# Side-chain changes in a nanobody directed at a PilT-like protein

The starting design was a 119-residue nanobody (VHH), modelled against a putative PilT protein-like protein from Actinomycetes. All structures and outcomes described here were computed, and none was measured.

Target sequence: MTEVYAPALIDLEFANVTRGLLRAGKITEHMADRAVRKLPSFPMRRVKHEGLLFRVWELRHNYSPYDASYVALAEQLGATLLTGDARLQRGTGKRCPVELIG

Starting nanobody: QVQLQESGGGLVQAGGSLRLSCAASGTISSLSYMGWYRQAPGKQREWVAGITSSGRTYYADFVKGRFTISRDNAKNTVFLQMNSLKPEDTAVYYCNRGLFDRLIPNGPWGKGTQVTVSS

A model of the two together, with the target as the first chain:
């Protein structure tokens, strides 16, 4: 199974998106609760932000810190960042391939 | 741990159809992103289709309405219905999962499922 990597802050982003879906009536409380409770066991490698921050700061003129953390992580791994967000692909200064999936 | 298994590939004549399945085991997240990707010999892997946690679906331009992605949350399975198949669709097909449509896969992908379209 391919290992999928993400900056550790992804967990809080997921919780926030889940909360938004619940408030919009798009999922039930049971679904939201189960998703957040199961989140820690989702099979991905979480990378702490401390090792990414210097590169995140270098990218600050072209990316938000959160977006830059994905770019920085992909660079560190020598991997391709797959994203549905065309802004990440269009941004300059990155040293990794970015492929659009949306 | 969630493990993904692709199935449903095979040999088919041009114009034919196949339905690929991506079944997950372990803890399920019906609120996650699932994507289909393919890799032909000598070519780079390319994204084919995805379905988000909200159920929105997305397709690469080359699909041109021929493929449909869907999800059965009760069975923890995502499907790719492939119609009007062309020889150019010949590839190994892979699925992968992320929390969002933003992923950094690293290391060897799974075995995938072979789709071969003869003329």
């Amino acid at each position: 199974m391919t290992e999928v990597y993400a900056p550790a802050l992804i967990d809080l982003e997921f919780a926030n998106v889940t909360r938004g879906l619940l408030r919009a009536g798009k999922i039930t409380e049971h679904m939201a609760d189960r998703a957040v409770r199961k989140l820690p066991s989702f099979p991905m490698r979480r990378v702490k932000h401390e090792g990414l921050l210097f590169r995140v700061w270098e990218l600050r003129h072209n990316y938000s810190p959160y977006d830059a953390s994905y770019v920085a992580l992909a660079e560190q791994l020598g991997a391709t960042l797959l994203t549905g967000d065309a802004r990440l692909q269009r941004g300059t200064g990155k040293r990794c391939p970015v492929e659009l999936i949306g | 741990q969630v493990q993904l298994q692709e199935s449903g590939g095979g040999l088919v004549q041009a114009g034919g159809s196949l339905r690929l399945s991506c079944a997950a085991s372990g803890t399920i997240s019906s609120l996650s992103y699932m994507g289909w990707y393919r890799q032909a010999p000598g070519k780079q892997r390319e994204w084919v289709a995805g379905i988000t946690s909200s159920g929105r679906t997305y397709y690469a331009d080359f699909v041109k309405g021929r493929f449909t992605i869907s999800r059965d949350n009760a069975k923890n399975t995502v499907f790719l219905q492939m119609n009007s198949l062309k020889p150019e669709d010949t590839a190994v097909y892979y699925c992968n999962r992320g929390l969002f449509d933003r992923l950094i896969p690293n290391g060897p992908w799974g075995k995938g499922t072979q789709v071969t379209v003869s003329s």

Residues are numbered sequentially along each chain, not by an antibody convention. The nanobody sat on the target chiefly through its third binding loop, CDR3. Binder Leu99 and Phe100 covered a helical patch around target Ile10 and Phe14, and binder Arg102 formed salt bridges with target Asp67 and Asp85. The following stretch of CDR3 hydrogen-bonded to the backbone of target strands at Glu3, Tyr5 and Leu82. CDR1 lay near target Phe42, while CDR2 and the framework reached the target's C-terminus.

Each trial was compared with the parent sequence, meaning the best design up to that point.

## Trial 1

The changes were p.Ser32Thr in CDR1, where serine rested on target Phe42, and p.Phe100His in CDR3, where phenylalanine contacted target Ile10, Glu13, Phe14 and Val17. Under this pair, predicted affinity fell sharply, and the parent sequence was kept. The variant could not be placed reliably on the target. A polar histidine may have suited the largely hydrophobic patch poorly, although threonine could also have contributed.

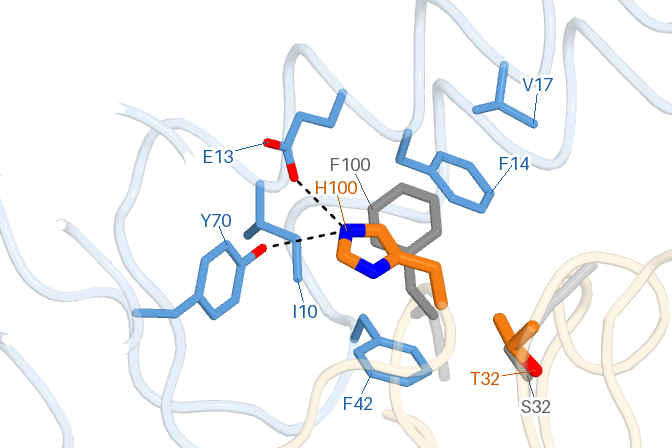
The p.Phe100His and p.Ser32Thr changes near target Ile10, Phe14, Val17 and Phe42, with old side chains gray, new ones orange and target residues blue. Only one of the repeated predictions is pictured each time, with dashes for its possible hydrogen bonds; the discussion ignores those that don't recur across predictions.

## Trial 2

In CDR2, p.Tyr58Asn replaced a ring that lay against the target's terminal Gly102. When it was introduced, predicted binding improved greatly, and the variant became the parent sequence. Asparagine still touched Gly102, while binder Leu103 lost contact with target Val4. A smaller polar residue may have fitted the chain end more comfortably, but the contacts did not explain so large a gain.

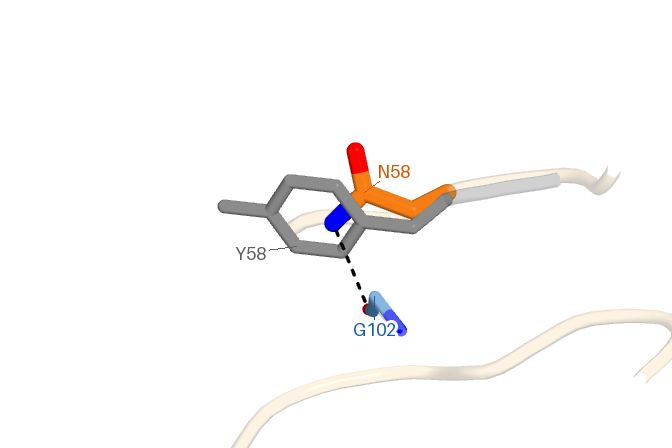
The p.Tyr58Asn change beside target Gly102.

## Trial 3

This trial combined p.Ser29Leu, p.Phe100Gly, p.Leu103Ile and p.Ile104Ala. Ser29 had only grazed the target, whereas Phe100 covered the helical patch, Leu103 paired with target Leu82, and Ile104 nestled among target Tyr5, Tyr70, Leu73, Ala74 and Leu81. This binder was expected to bind far less avidly than the parent sequence and was set aside. No dependable arrangement emerged, plausibly because glycine and alanine removed much of the loop's hydrophobic surface.

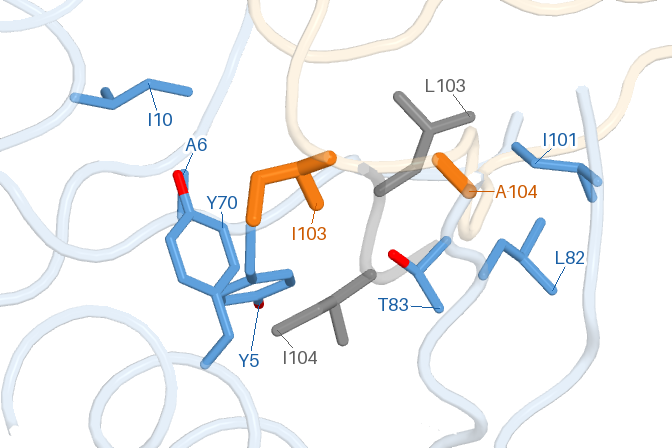
The p.Ile104Ala and p.Leu103Ile changes, laid onto the parent's pose, near target Tyr5, Tyr70 and Leu82.

## Trial 4

The single change p.Pro105Ser removed a CDR3 proline that rested on target Leu82. The variant was predicted to be strongly affinity-lowering and was not retained. Its position on the target was uncertain. Proline restricts the backbone, and in this particular sequence the loop may have depended on that stiffness or on the ring's packing.

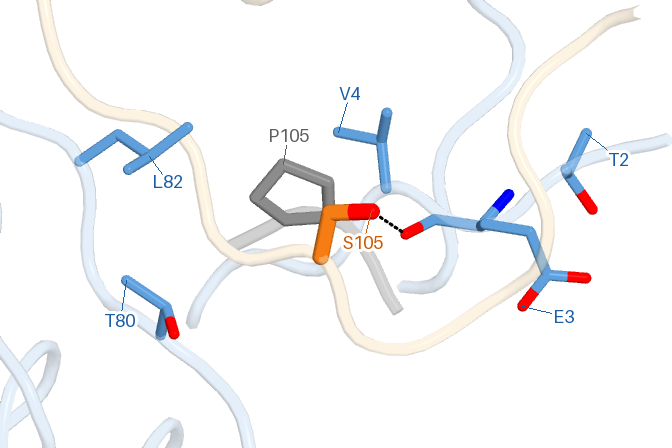
The p.Pro105Ser change near target Thr80 and Leu82.

## Trial 5

Here p.Arg102Gln accompanied p.Gly107Ser. In the parent sequence, the arginine formed a salt bridge with target Asp67 and lay on Tyr70, while the glycine brushed target Thr2. Incorporating both was predicted to reduce affinity severely, so neither was kept. The complex had no well-defined geometry. Neutral glutamine cannot form a salt bridge, which offered a likely cause, though losing glycine's flexibility may also have mattered.

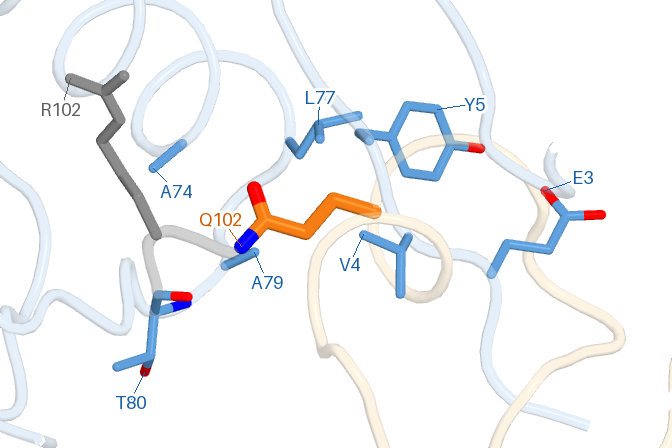
The p.Arg102Gln change, laid onto the parent's pose, with target Tyr5, Ala74, Leu77 and Thr80 drawn.

## Trial 6

The change p.Asp101Pro altered a CDR3 residue whose backbone hydrogen-bonded to that of target Gly84. The variant was modelled as a much worse binder than the parent sequence and was dropped. It found no convincing placement. Proline lacks an amide hydrogen and constrains the chain, so it probably disrupted that bond or the surrounding turn.

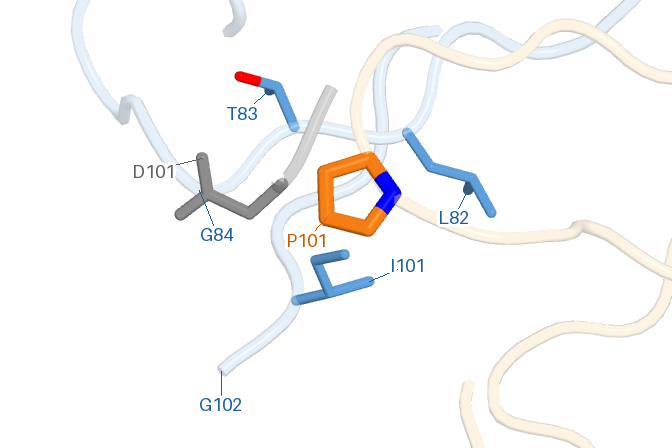
The p.Asp101Pro change near target Thr83 and Gly84.

## Trial 7

The changes were p.Leu31Ile, p.Leu103Phe, p.Pro105Ser and p.Asn106Lys. Leu31 had touched target Phe14, Ile27 and Ala35, and both Leu103 and Pro105 lay on target Leu82. Asn106 had bonded to the backbone of target Glu3 and rested on Tyr5. Under this combination, predicted affinity went up, and all four changes entered the parent sequence.

Ile31 exchanged target Ile27 for Lys38 and Phe42, and the larger Phe103 reached target Val4 as well as Leu82. Ser105 made a backbone hydrogen bond with target Thr80. Lys106 kept the asparagine's contacts and extended to target Leu77 and Ala79, hydrogen-bonding to the Leu77 backbone. Fuller packing and longer strand pairing may explain the gain, but no single change could be credited. Since p.Pro105Ser had fared badly alone, its effect evidently depended on the accompanying changes.

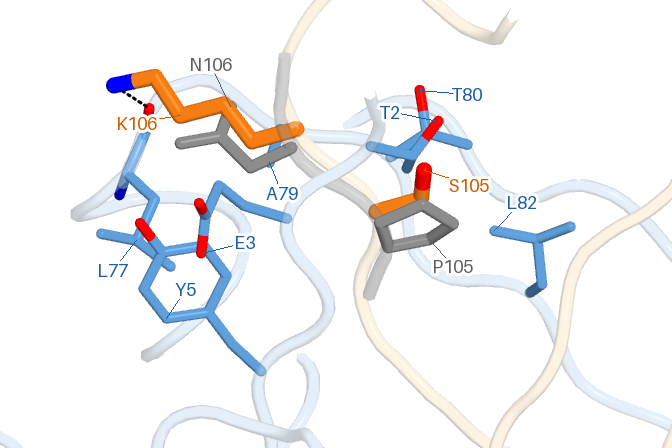
The p.Asn106Lys and p.Pro105Ser changes near target Glu3, Tyr5, Leu77, Ala79 and Thr80.

## Trial 8

This trial paired p.Ser32Ala, at the CDR1 contact with target Phe42, with p.Ser54Gly, at a CDR2 position lacking any persistent target contact. When they were introduced, computed binding improved, and both were carried forward. Ala32 stayed on Phe42 and Gly54 remained uninvolved, while binder Lys106 lost its contacts with target Glu3 and Tyr5. A small nonpolar side chain may have suited the aromatic ring better than a hydroxyl, although an indirect effect of glycine remained possible.

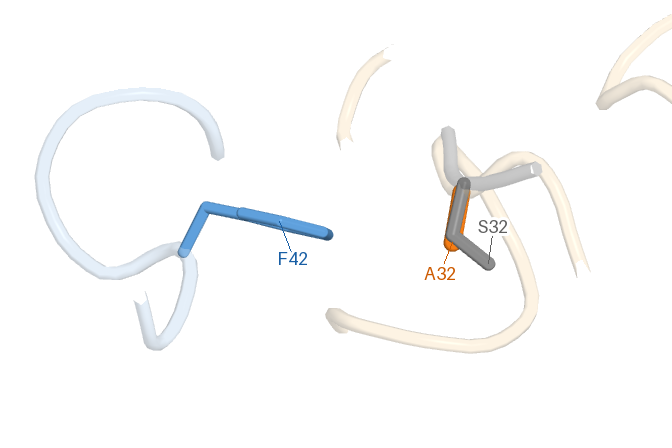
The p.Ser32Ala change beside target Phe42.

## Trial 9

The variant carried p.Thr27Trp, p.Tyr33Asn, p.Asn96Gln and p.Phe100Thr. Thr27 had touched target Lys38, Tyr33 lay on target Ile101 and Gly102, Asn96 skimmed target Thr2 and Val4, and Phe100 covered the helical patch. This binder was expected to bind much less avidly, and the parent sequence stood.

Trp27 and Gln96 kept similar contacts, but Asn33 disengaged and Thr100 reached only target Ile10. Binder Arg102 also traded its salt bridge with target Asp85 for one with Glu13. The loss of aromatic packing at both sites was a plausible cause.

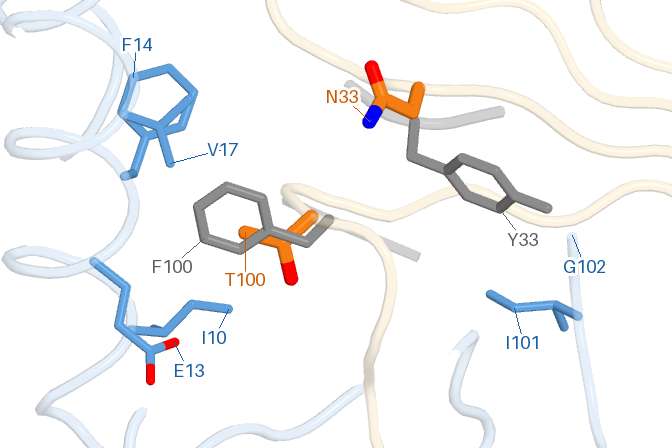
The p.Phe100Thr and p.Tyr33Asn changes near target Ile10, Phe14, Val17, Ile101 and Gly102.

## Trial 10

The changes were p.Thr27Val, p.Gly98Ile, p.Ser105His and p.Pro108Leu. Thr27 had contacted target Lys38 and Ser105 had paired with target Thr80, while Gly98 lightly touched target Phe42 and Pro108 the target's N-terminus. The variant was predicted to be strongly affinity-lowering and was discarded.

Each new residue nevertheless made contacts. Val27 spread along the target helix from Met31 to Lys38, Ile98 met target Ile101, His105 added target Thr2 and Leu82, and Leu108 bonded to the Thr2 backbone. However, binder Ser30 and Ile31 both lost Lys38, suggesting that the added contacts came with an unfavorable shift of CDR1.

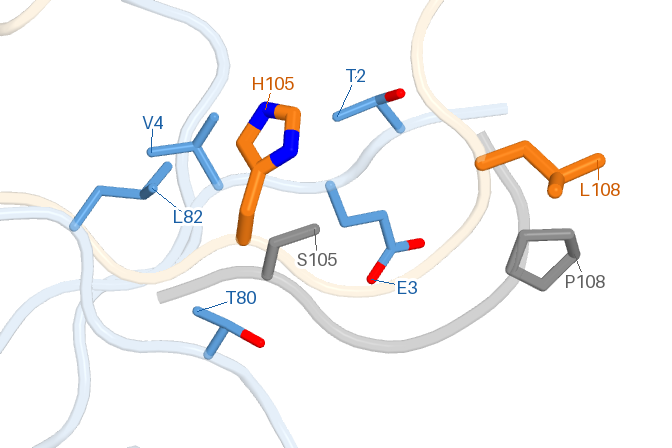
The p.Ser105His and p.Pro108Leu changes near target Thr2, Thr80 and Leu82.

## Trial 11

Here p.Gly98Leu enlarged the residue skirting target Phe42, and p.Ser105Pro restored proline where serine bonded to the target Thr80 backbone. Incorporating them was predicted to reduce affinity greatly, leaving the parent sequence unchanged. No trustworthy complex was obtained. Leucine may have crowded the base of CDR3, or proline, acceptable in earlier designs, may now have interrupted the strand pairing.

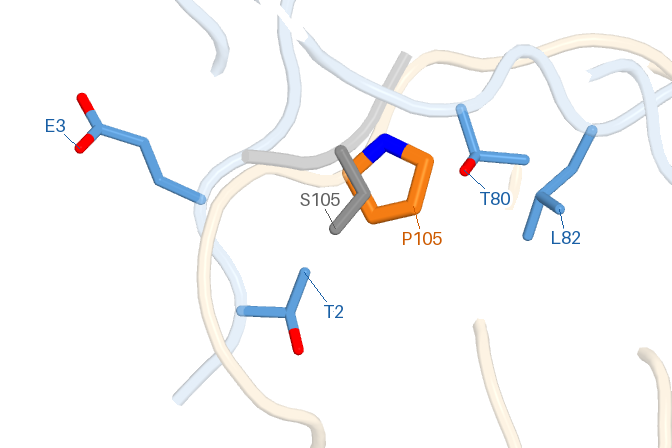
The p.Ser105Pro change near target Thr80 and Leu82.

## Trial 12

This trial brought together p.Ile28Arg, p.Arg102Lys, p.Phe103Leu and p.Ser105Lys. Ile28 had rested on target Pro43, Arg102 bridged target Asp67 and Asp85, Phe103 covered target Val4 and Leu82, and Ser105 paired with target Thr80. The variant was computed to be a far worse binder and was not adopted. Its placement was unresolved. Lysine at 102 kept the charge but lacked arginine's flat, multiply hydrogen-bonding tip, one of several possible causes.

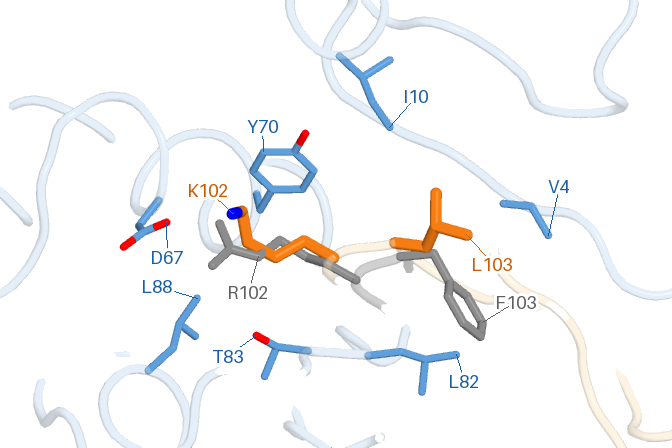
The p.Arg102Lys and p.Phe103Leu changes near target Val4, Asp67, Tyr70 and Leu82.

## Trial 13

The change p.Asp101Thr replaced a residue that bonded to the target Gly84 backbone and touched target Ile101. Under it, predicted affinity held roughly steady, and the parent sequence was retained. Threonine kept the backbone bond but lost the Ile101 contact. Together with the proline result, this suggested that backbone geometry mattered more here than a negative charge.

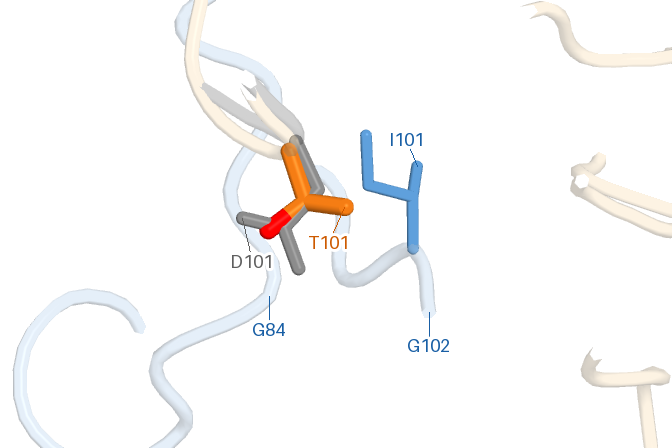
The p.Asp101Thr change near target Gly84 and Ile101.

## Trial 14

The pair p.Phe103Leu and p.Ser105Lys was tried alone, replacing the ring over target Val4 and Leu82 and the serine opposite target Thr80. When it was introduced, predicted binding declined steeply, and neither change was kept. The backbone bonds survived and Lys105 touched target Thr2 and Leu82, but Leu103 fell short of Val4. Binder Ser30 and Ile31 again lost target Lys38. Thinner packing at 103 or extra bulk at 105 may have altered how the nanobody sat.

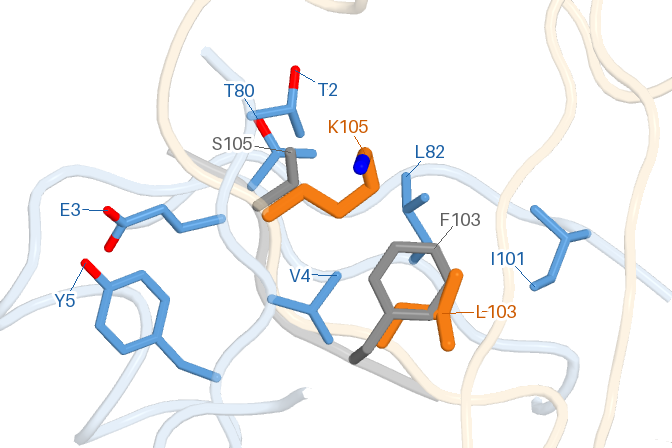
The p.Phe103Leu and p.Ser105Lys changes near target Thr2, Val4, Thr80 and Leu82.

## Trial 15

The changes p.Phe100Val, p.Arg102Tyr, p.Ile104Val and p.Ser105Asn all lay in CDR3. The old residues had engaged, respectively, the target's helical patch, its Asp67 and Asp85, its pocket around Tyr5 and Tyr70, and its Thr80 backbone. This binder was expected to bind far less avidly and was set aside. It could not be positioned with any certainty, perhaps because it shrank hydrophobic anchors while also removing the positive charge.

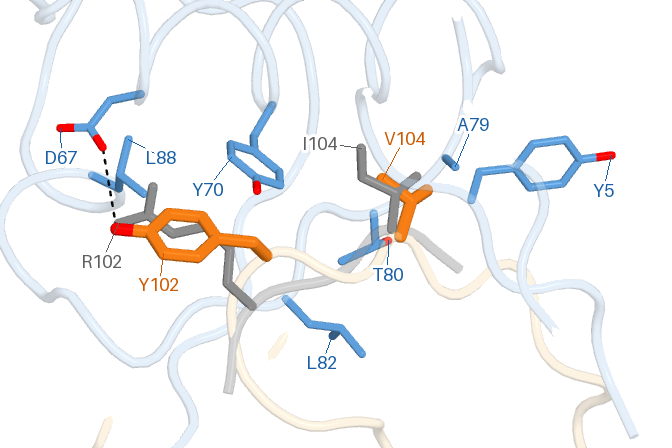
The p.Ile104Val and p.Arg102Tyr changes near target Tyr5, Asp67, Tyr70 and Leu88.

## Trial 16

Here p.Thr27Val, at the contact with target Lys38, accompanied p.Asn96Tyr, at a position marginally touching target Thr2 and Val4. The variant was predicted to be strongly affinity-lowering, and the parent sequence remained. Val27 made no lasting contact, while Tyr96 reached target Ile101. Binder Ile28 moved from target Pro43 to Lys38, which binder Ser30 and Ile31 lost. Either change may have displaced CDR1.

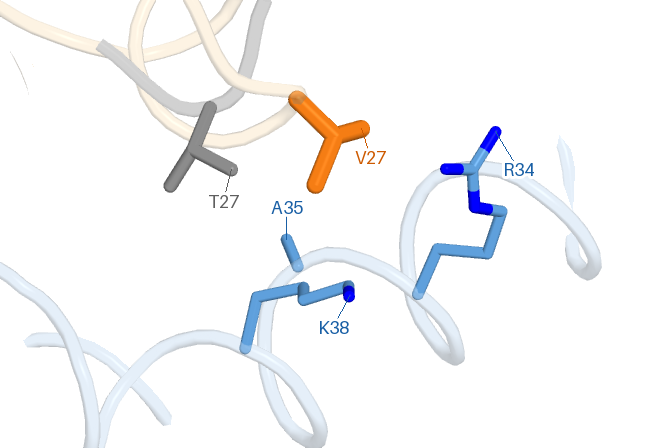
The p.Thr27Val change near target Arg34, Ala35 and Lys38, with the old binder laid onto the new pose.

## The resulting design and the target's preferences

The best design came from trial 8 and carried p.Leu31Ile, p.Ser32Ala, p.Ser54Gly, p.Tyr58Asn, p.Leu103Phe, p.Pro105Ser and p.Asn106Lys. It was predicted to bind far better than the starting design, with a confidently modelled interface.

Final nanobody: QVQLQESGGGLVQAGGSLRLSCAASGTISSIAYMGWYRQAPGKQREWVAGITSGGRTNYADFVKGRFTISRDNAKNTVFLQMNSLKPEDTAVYYCNRGLFDRFISKGPWGKGTQVTVSS

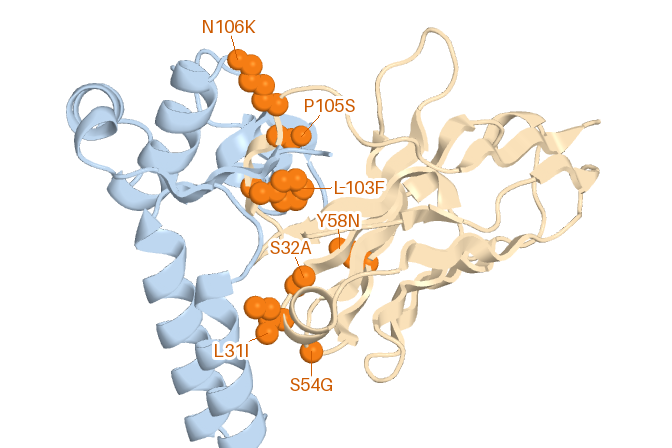
The whole final complex, with the target pale blue, the binder pale orange and side chains differing from the start shown as orange spheres.

The predictions favored an interface carried by CDR3. Binder Leu99 and Phe100 supplied large hydrophobic groups for target Ile10 and Phe14, Arg102 met target Asp67 and Asp85, and Ile104 filled the pocket beside target Tyr5 and Tyr70. Position 101 accepted aspartate or threonine, both of which preserved the backbone bond. Along the target's strands, Phe103, Ser105 and Lys106 were favored in combination with Ile31.

Outside CDR3, the predictions favored asparagine over tyrosine at binder position 58, the only gain traced to a single change. They also supported a small residue at 32 against target Phe42, Tyr33 over the target's C-terminus, and a CDR1 that held target Lys38 through Ser30 and Ile31.

The predictions argued against proline at binder position 101, and against serine at 105 without its accompanying changes. They also disfavored variants that shrank Phe100 or Ile104, replaced Arg102, or added bulk at 96, 98 or 105, although those changes were only tried in groups and their individual costs remained inferences.